# Shaping a minibinder for a Ligilactobacillus minor capsid protein

The target is a minor capsid protein from Ligilactobacillus, possibly a single domain of it.

Target sequence: MDLTEMLATKINEMQNLPYPCVINYLSENEGLAIYPVVGSATEFADWAGNLTKNIKYEIQMRGTDPQLCINTMWRIASMLDSLEKLDSKNGSYIFQDLNIDNEPSLTDADTSGHFQYTLGFSVQIYQTKGMLNNG

Starting binder: SLKALLIKMMKMISEMMRRNKRERREAEEENEGESDEEVEEVFERRRKFFKSMFQMLAKMLAMLQ

In silico complex, binder last:
Amino acid sequence: MDLTEMLATKINEMQNLPYPCVINYLSENEGLAIYPVVGSATEFADWAGNLTKNIKYEIQMRGTDPQLCINTMWRIASMLDSLEKLDSKNGSYIFQDLNIDNEPSLTDADTSGHFQYTLGFSVQIYQTKGMLNNG
Amino acid sequence: SLKALLIKMMKMISEMMRRNKRERREAEEENEGESDEEVEEVFERRRKFFKSMFQMLAKMLAMLQ
């Protein structure tokens, strides 16, 4: 299931990102990352084994310029909130919806002057039994 | 095949629901964050219609196994 990869691709298509968005890795000093997080669930299963799922994500950014961080994170949130399409490349899901659950905010600061900002969102997808078997 | 057609239609309905959601937000921004009750009713009616169509297509797909 290539949902996370497709999300990272959409983020990395944005103009003037300070850092590339990396899956499951945030540098100690500076960077941008996307993480699948806890709270993902199957919301519905029909009698044929087809699923509706809610997949939860966080995006995290670290840097020394808090204005750059918060502005970049709001640009990412706005882009995600505007997505009309998010097609799988391997047919493993149907994109239904995306909701910003937690607006960008400061979540950590270290003694070296690095700031970490986080935003949270969820993606609703539909998967047929056939999509699960191919995925 | 019929399965492939239903999947394509479900993708198209999802796009229309996302477009409706964006247009609703843009309409609110044009009114400086305030919503018109008549305009909101139109967008909500469209949302319900697209959701119902998606659910119907999903049921048809389930019947095909």

Every structure and binding outcome described here is a computational prediction, not a measurement.

## Along the binder's two helices

Trial 1. What happens when binder Phe54, in helix 2, is mutated to His?

Prediction: Computed binding goes down, so the starting design remains the current lead. Phe54 rests against target Ile94, Gln96 and Tyr126. Histidine hydrogen-bonds to Gln96 but loses the other two, suggesting that this patch prefers a nonpolar ring.

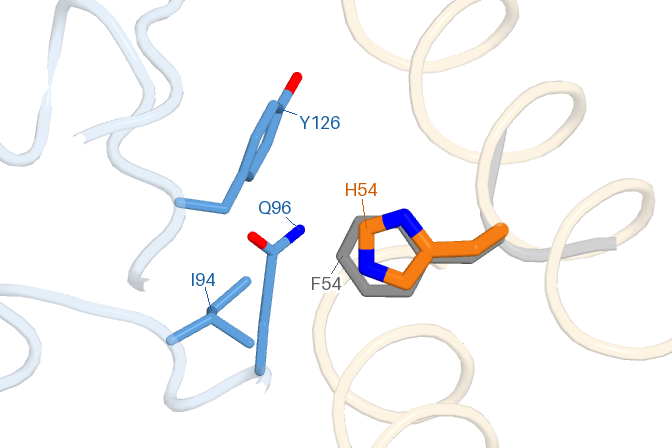
Phe54 to His, with the old side chain gray, the new one orange, and target Ile94, Gln96 and Tyr126 blue. Only one of the repeated predictions is pictured each time, with dashes for its possible hydrogen bonds; the discussion ignores those that don't recur across predictions.

Trial 2. How does the charge reversal Lys59 to Glu fare in helix 2?

Prediction: Computed binding goes up, and this becomes the current lead. Neither side chain holds a steady contact with the target, so contacts do not explain the gain.

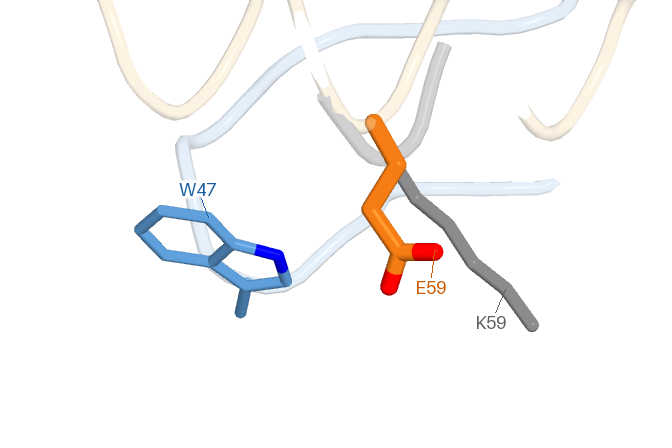
Lys59 to Glu, with target Trp47.

Trial 3. What follows from combining Arg18 to Lys, Lys21 to Ile and Phe54 to Ile?

Prediction: Computed binding drops sharply, with no reliable placement of the binder. In the current lead, helix 1's Arg18 hydrogen-bonds to the target backbone at Leu80, Asp81, Leu83 and Leu98, and both it and binder Lys21 form salt bridges with target Asp97. Lysine probably cannot reproduce the bonds of arginine's forked tip, and isoleucine has no charge, but no single mutation can be blamed.

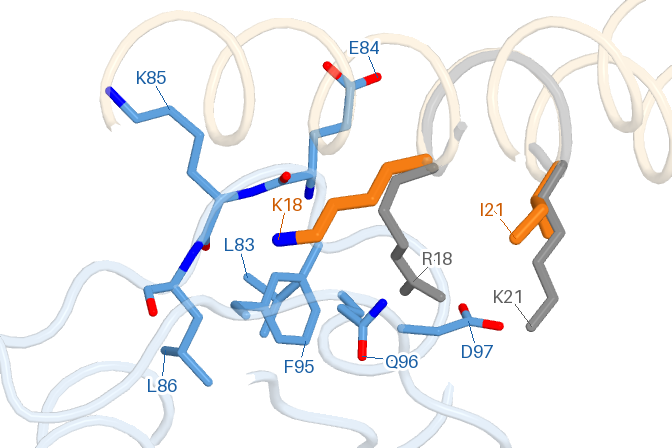
Arg18 to Lys and Lys21 to Ile, overlaid on the earlier pose near target Leu83, Phe95 and Asp97.

Trial 4. What about Met10 to Phe, Phe54 to Tyr and Met63 to Val?

Prediction: Computed binding goes far down, and the complex becomes uncertain. Binder Met10 and Phe54 share target Ile94 and Tyr126 from different helices, while binder Met63 touches target Trp47. Bulkier side chains may crowd the shared patch, though the effects cannot be separated.

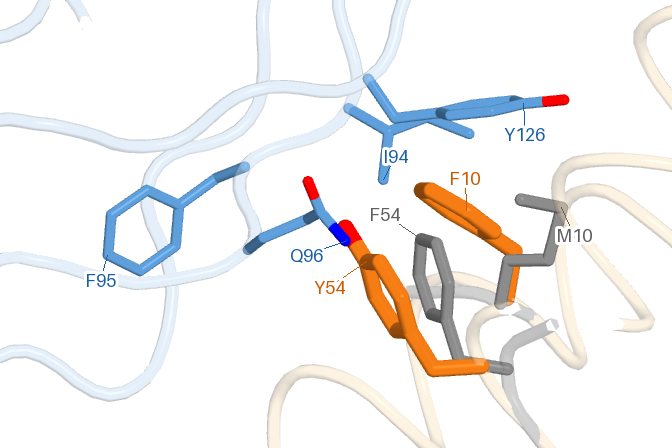
Phe54 to Tyr and Met10 to Phe, overlaid on the earlier pose near target Ile94 and Tyr126.

## Around the target's Asp81 and Glu84

Trial 5. Does Arg19 to Gln, in helix 1, make a difference?

Prediction: It lowers computed binding and is set aside. Arginine forms a salt bridge with target Glu84, which the shorter, neutral glutamine only grazes. New contacts with target Asp87 and Gln96 apparently do not make up for this and other losses.

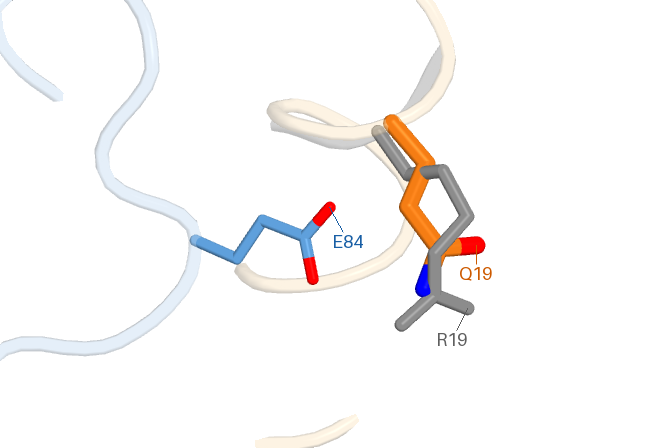
Arg19 to Gln, beside target Glu84.

Trial 6. What does Lys21 to His do in the same helix?

Prediction: Computed binding rises, and His21 joins the current lead. Lysine bonds with target Asp97, Leu98 and Asn99, whereas histidine lies against target Asp81 and hydrogen-bonds to it. Binder Ser14 and Met17 also gain contacts with target Gln96. A closer fit along helix 1 may outweigh the lost salt bridge.

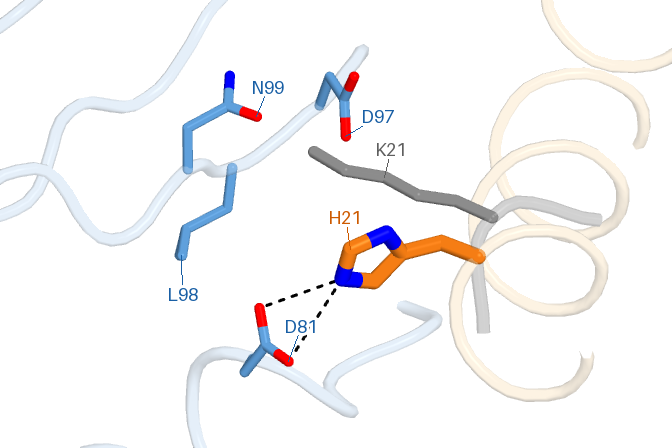
Lys21 to His, with target Asp81, Asp97, Leu98 and Asn99.

Trial 7. How do Arg18 to His, His21 to Asn and Gln65 to Arg fare together?

Prediction: Computed binding falls steeply, and no dependable pose emerges. Histidine is probably too short to span Arg18's backbone partners on the target. However, the mutations also replace the side chains touching target Asp81 and Thr128, so the cause stays open.

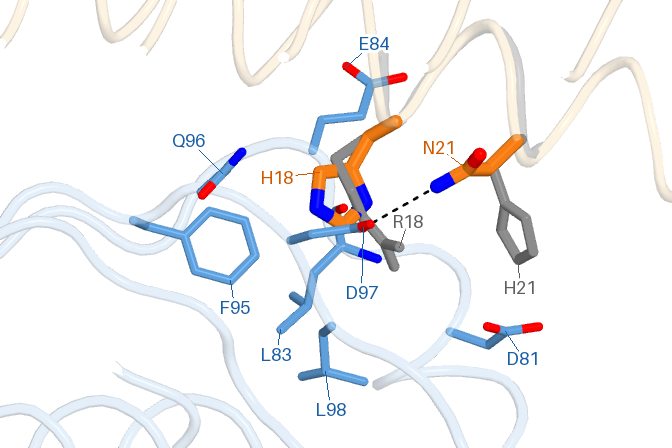
Arg18 to His and His21 to Asn, with target Asp81, Leu83, Asp97 and Leu98.

## Helix 2 and the binder's tail

Trial 8. What comes of Gln55 to Ala?

Prediction: Computed binding is about unchanged, and the current lead keeps Gln55. Neither residue steadily engages the target here, which may be why trimming the side chain matters little.

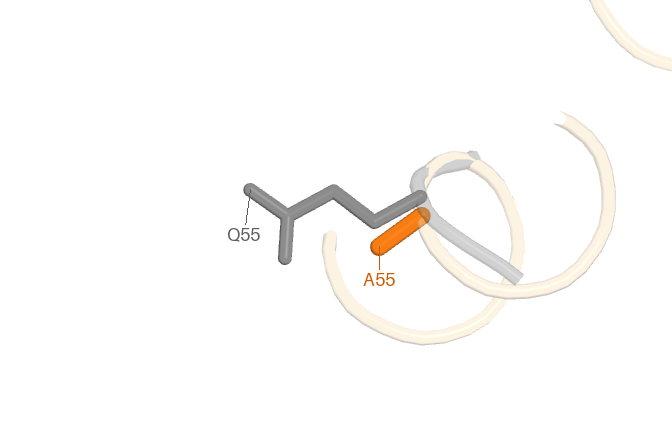
Gln55 to Ala, with no target residue close enough to draw.

Trial 9. What if Arg19 to Gln comes with Ala62 to Glu and Gln65 to Asn?

Prediction: Computed binding goes up, and all three mutations carry forward. Where Ala62 only skims the surface, Glu62 reaches target Leu51, hydrogen-bonds to target Tyr126 and forms a salt bridge with target Lys129. Binder Gln19 gives up the bridge to target Glu84, and the terminal Asn65 loses target Thr128. Glu62 is a plausible source of the gain, since Gln19 alone is unfavorable, but this trial does not isolate it.

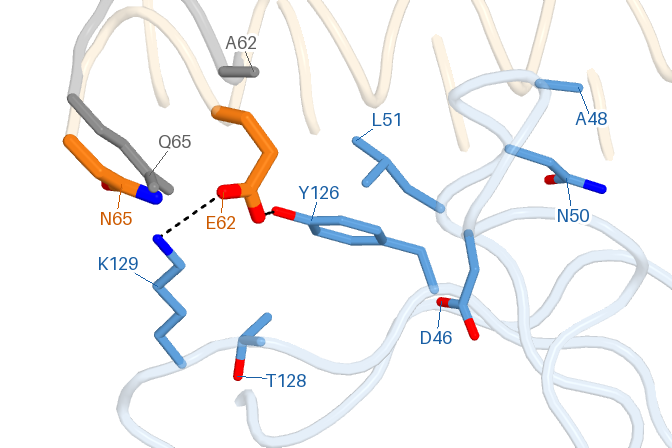
Ala62 to Glu and Gln65 to Asn, with target Leu51, Tyr126, Thr128 and Lys129.

Trial 10. How does helix 2 respond to Lys51 to Tyr?

Prediction: Computed binding goes down a long way. Lysine hardly meets target Gln96, and tyrosine merely brushes target Phe44 and Thr52. Meanwhile binder Met17 loses target Gln96, and binder Glu62 loses its packing against target Leu51 and Tyr126. The ring may disturb how the binder sits.

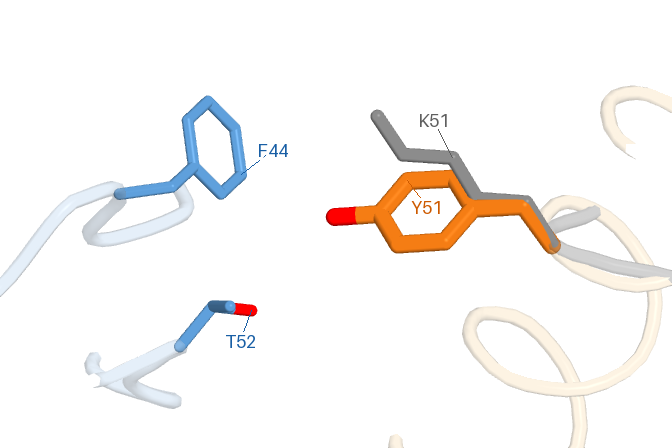
Lys51 to Tyr near target Phe44 and Thr52, with the old binder overlaid on the new pose.

## Helix 1 and the target's acidic surface

Trial 11. What is the effect of Arg22 to Val?

Prediction: A large fall in computed binding follows, leaving the binder's position unresolved. Arg22 forms a salt bridge with target Glu84, which short, uncharged valine cannot do. With binder Arg19 already replaced, this bridge may matter more, and valine also suits helices poorly.

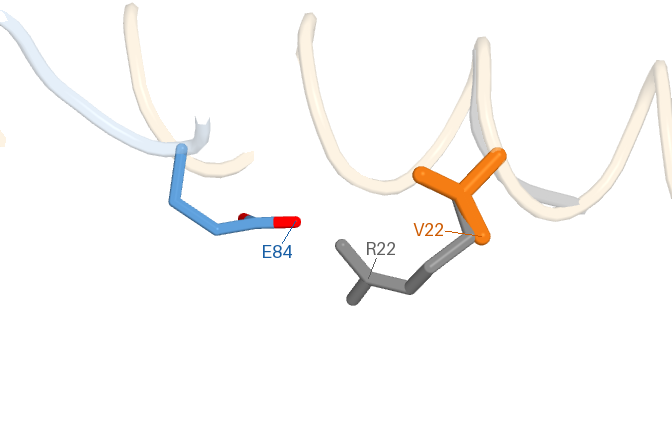
Arg22 to Val, overlaid on the earlier pose beside target Glu84.

Trial 12. Where do His21 to Lys, Arg25 to Lys and Gln55 to Ala take the design?

Prediction: Computed binding goes down sharply. Binder Lys25 keeps the salt bridge to target Asp81, Lys21 returns to target Asp97, and position 55 trades target Asn50 for Trp47. The pose shifts, and binder Ser14 and Met17 lose target Gln96. That undoes contacts gained in trial 6, implicating Lys21 without clearing the other mutations.

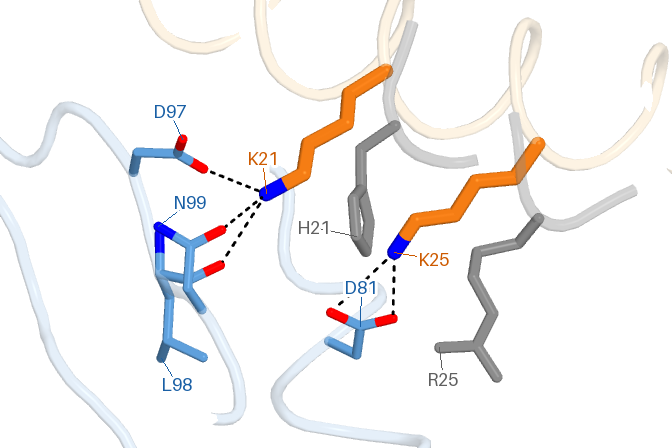
His21 to Lys and Arg25 to Lys, with target Asp81, Asp97, Leu98 and Asn99.

## Toward either end of helix 2

Trial 13. What does Glu62 to Trp bring?

Prediction: Computed binding stays roughly level, so Glu62 remains. Tryptophan lies against target Ala48, Leu51 and Lys129 without glutamate's hydrogen bond or salt bridge. Its broad surface may compensate for those polar links.

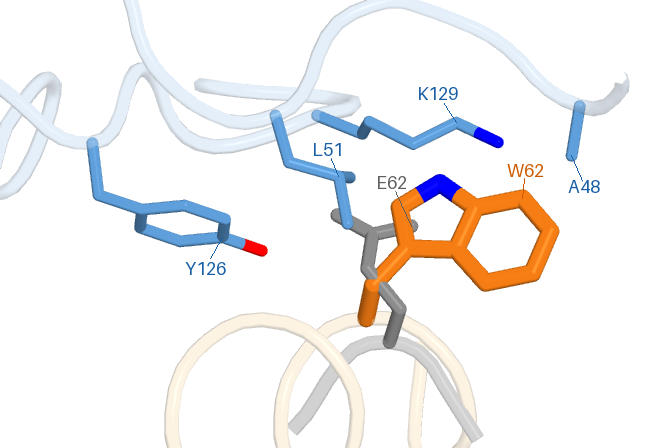
Glu62 to Trp, with target Ala48, Leu51, Tyr126 and Lys129.

Trial 14. And Val39 to Ile?

Prediction: There is little change in computed binding, and the current lead stands. Neither side chain makes a lasting target contact, so the extra carbon probably adds nothing to the interface.

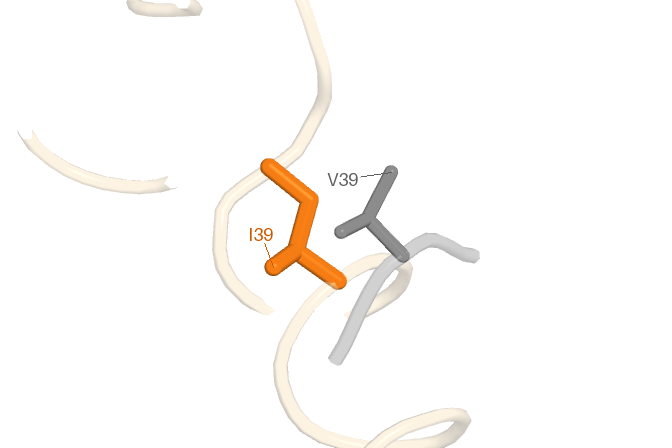
Val39 to Ile, with no target residue near enough to show.

## Helix 1 and the target's surface from Asp81 to Asn99

Trial 15. What results from Ala4 to Glu, Ser14 to Ala and Arg22 to Val?

Prediction: Computed binding plunges, and the binder cannot be placed with confidence. Ala14 lacks the hydroxyl that lets serine hydrogen-bond to the backbone of target Phe95 and Gln96, while binder Ala4 has no steady contact to lose. Val22 alone already causes a large fall, so the cost of losing Ser14 is unknown.

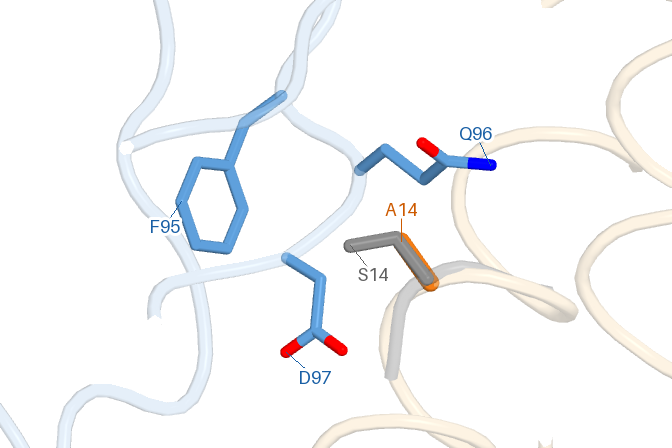
Ser14 to Ala, overlaid on the earlier pose near target Phe95, Gln96 and Asp97.

Trial 16. How does His21 to Lys fare alongside Arg46 to Glu and Lys51 to Gln?

Prediction: Computed binding goes far down. Binder positions 46 and 51, in helix 2, have little or no target contact before or after. As in trial 12, Lys21 pairs with target Asp97, the binder shifts, and its Ser14 and Met17 leave target Gln96. The repetition points toward Lys21, though the other mutations may contribute.

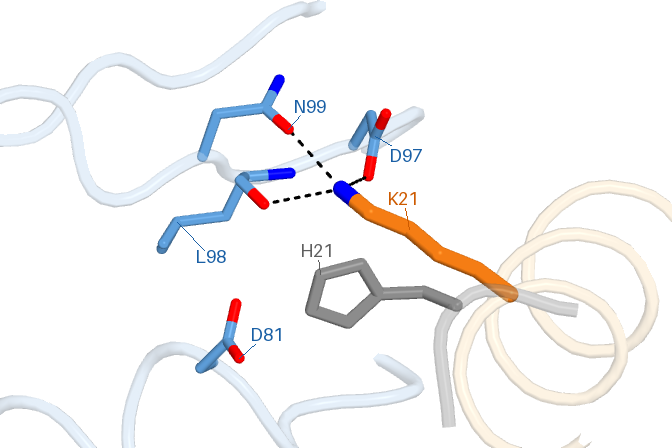
His21 to Lys, with target Asp81, Asp97, Leu98 and Asn99.

Trial 17. What happens with His21 to Glu?

Prediction: Computed binding drops heavily, with no trustworthy pose. Glutamate replaces the ring that hydrogen-bonds to target Asp81, and its negative charge is probably repelled by that residue and nearby target Asp97.

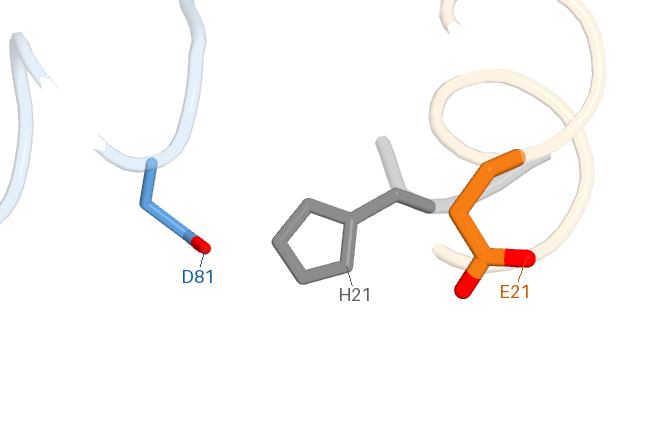
His21 to Glu, beside target Asp81.

## The whole interface

The best design comes from trial 9, with computed binding far above the start. It carries Arg19 to Gln, Lys21 to His, Lys59 to Glu, Ala62 to Glu and Gln65 to Asn.

Final binder: SLKALLIKMMKMISEMMRQNHRERREAEEENEGESDEEVEEVFERRRKFFKSMFQMLAEMLEMLN

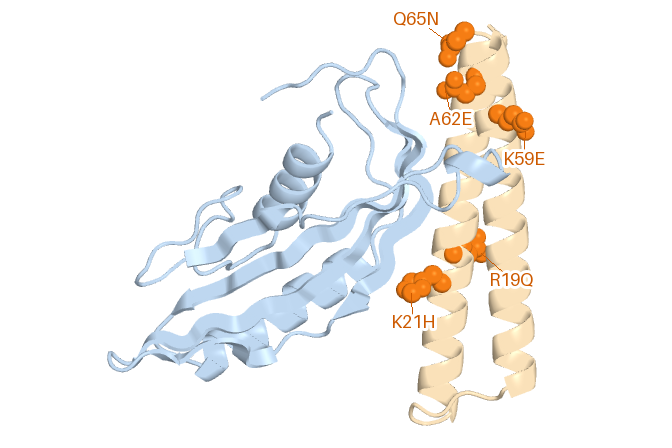
The final complex, with the target pale blue, the binder pale orange, and side chains that differ from the start as orange spheres.

On helix 1, the predictions favor long, positive side chains facing the target's acids: binder Arg18, Arg22 and Arg25 pair with target Asp97, Glu84 and Asp81, respectively. Arg18 also bonds to the target backbone, although only Arg22 is tested alone. Binder position 21 favors histidine, which accompanies the fit of Ser14 and Met17 against target Gln96.

On helix 2, they favor a nonpolar ring at position 54, sharing target Ile94 and Tyr126 with binder Met10. Binder position 62 accepts either glutamate or tryptophan, both reaching target Leu51 and Lys129. Glutamate is preferred to lysine at binder position 59, for unclear reasons.

In the binder, the predictions argue against glutamate or lysine at 21, valine at 22, tyrosine at 51 and histidine at 54. Glutamine at 19 is unfavorable alone despite appearing in the best design, and replacing Arg18 looks risky, though that evidence comes only from combined mutations.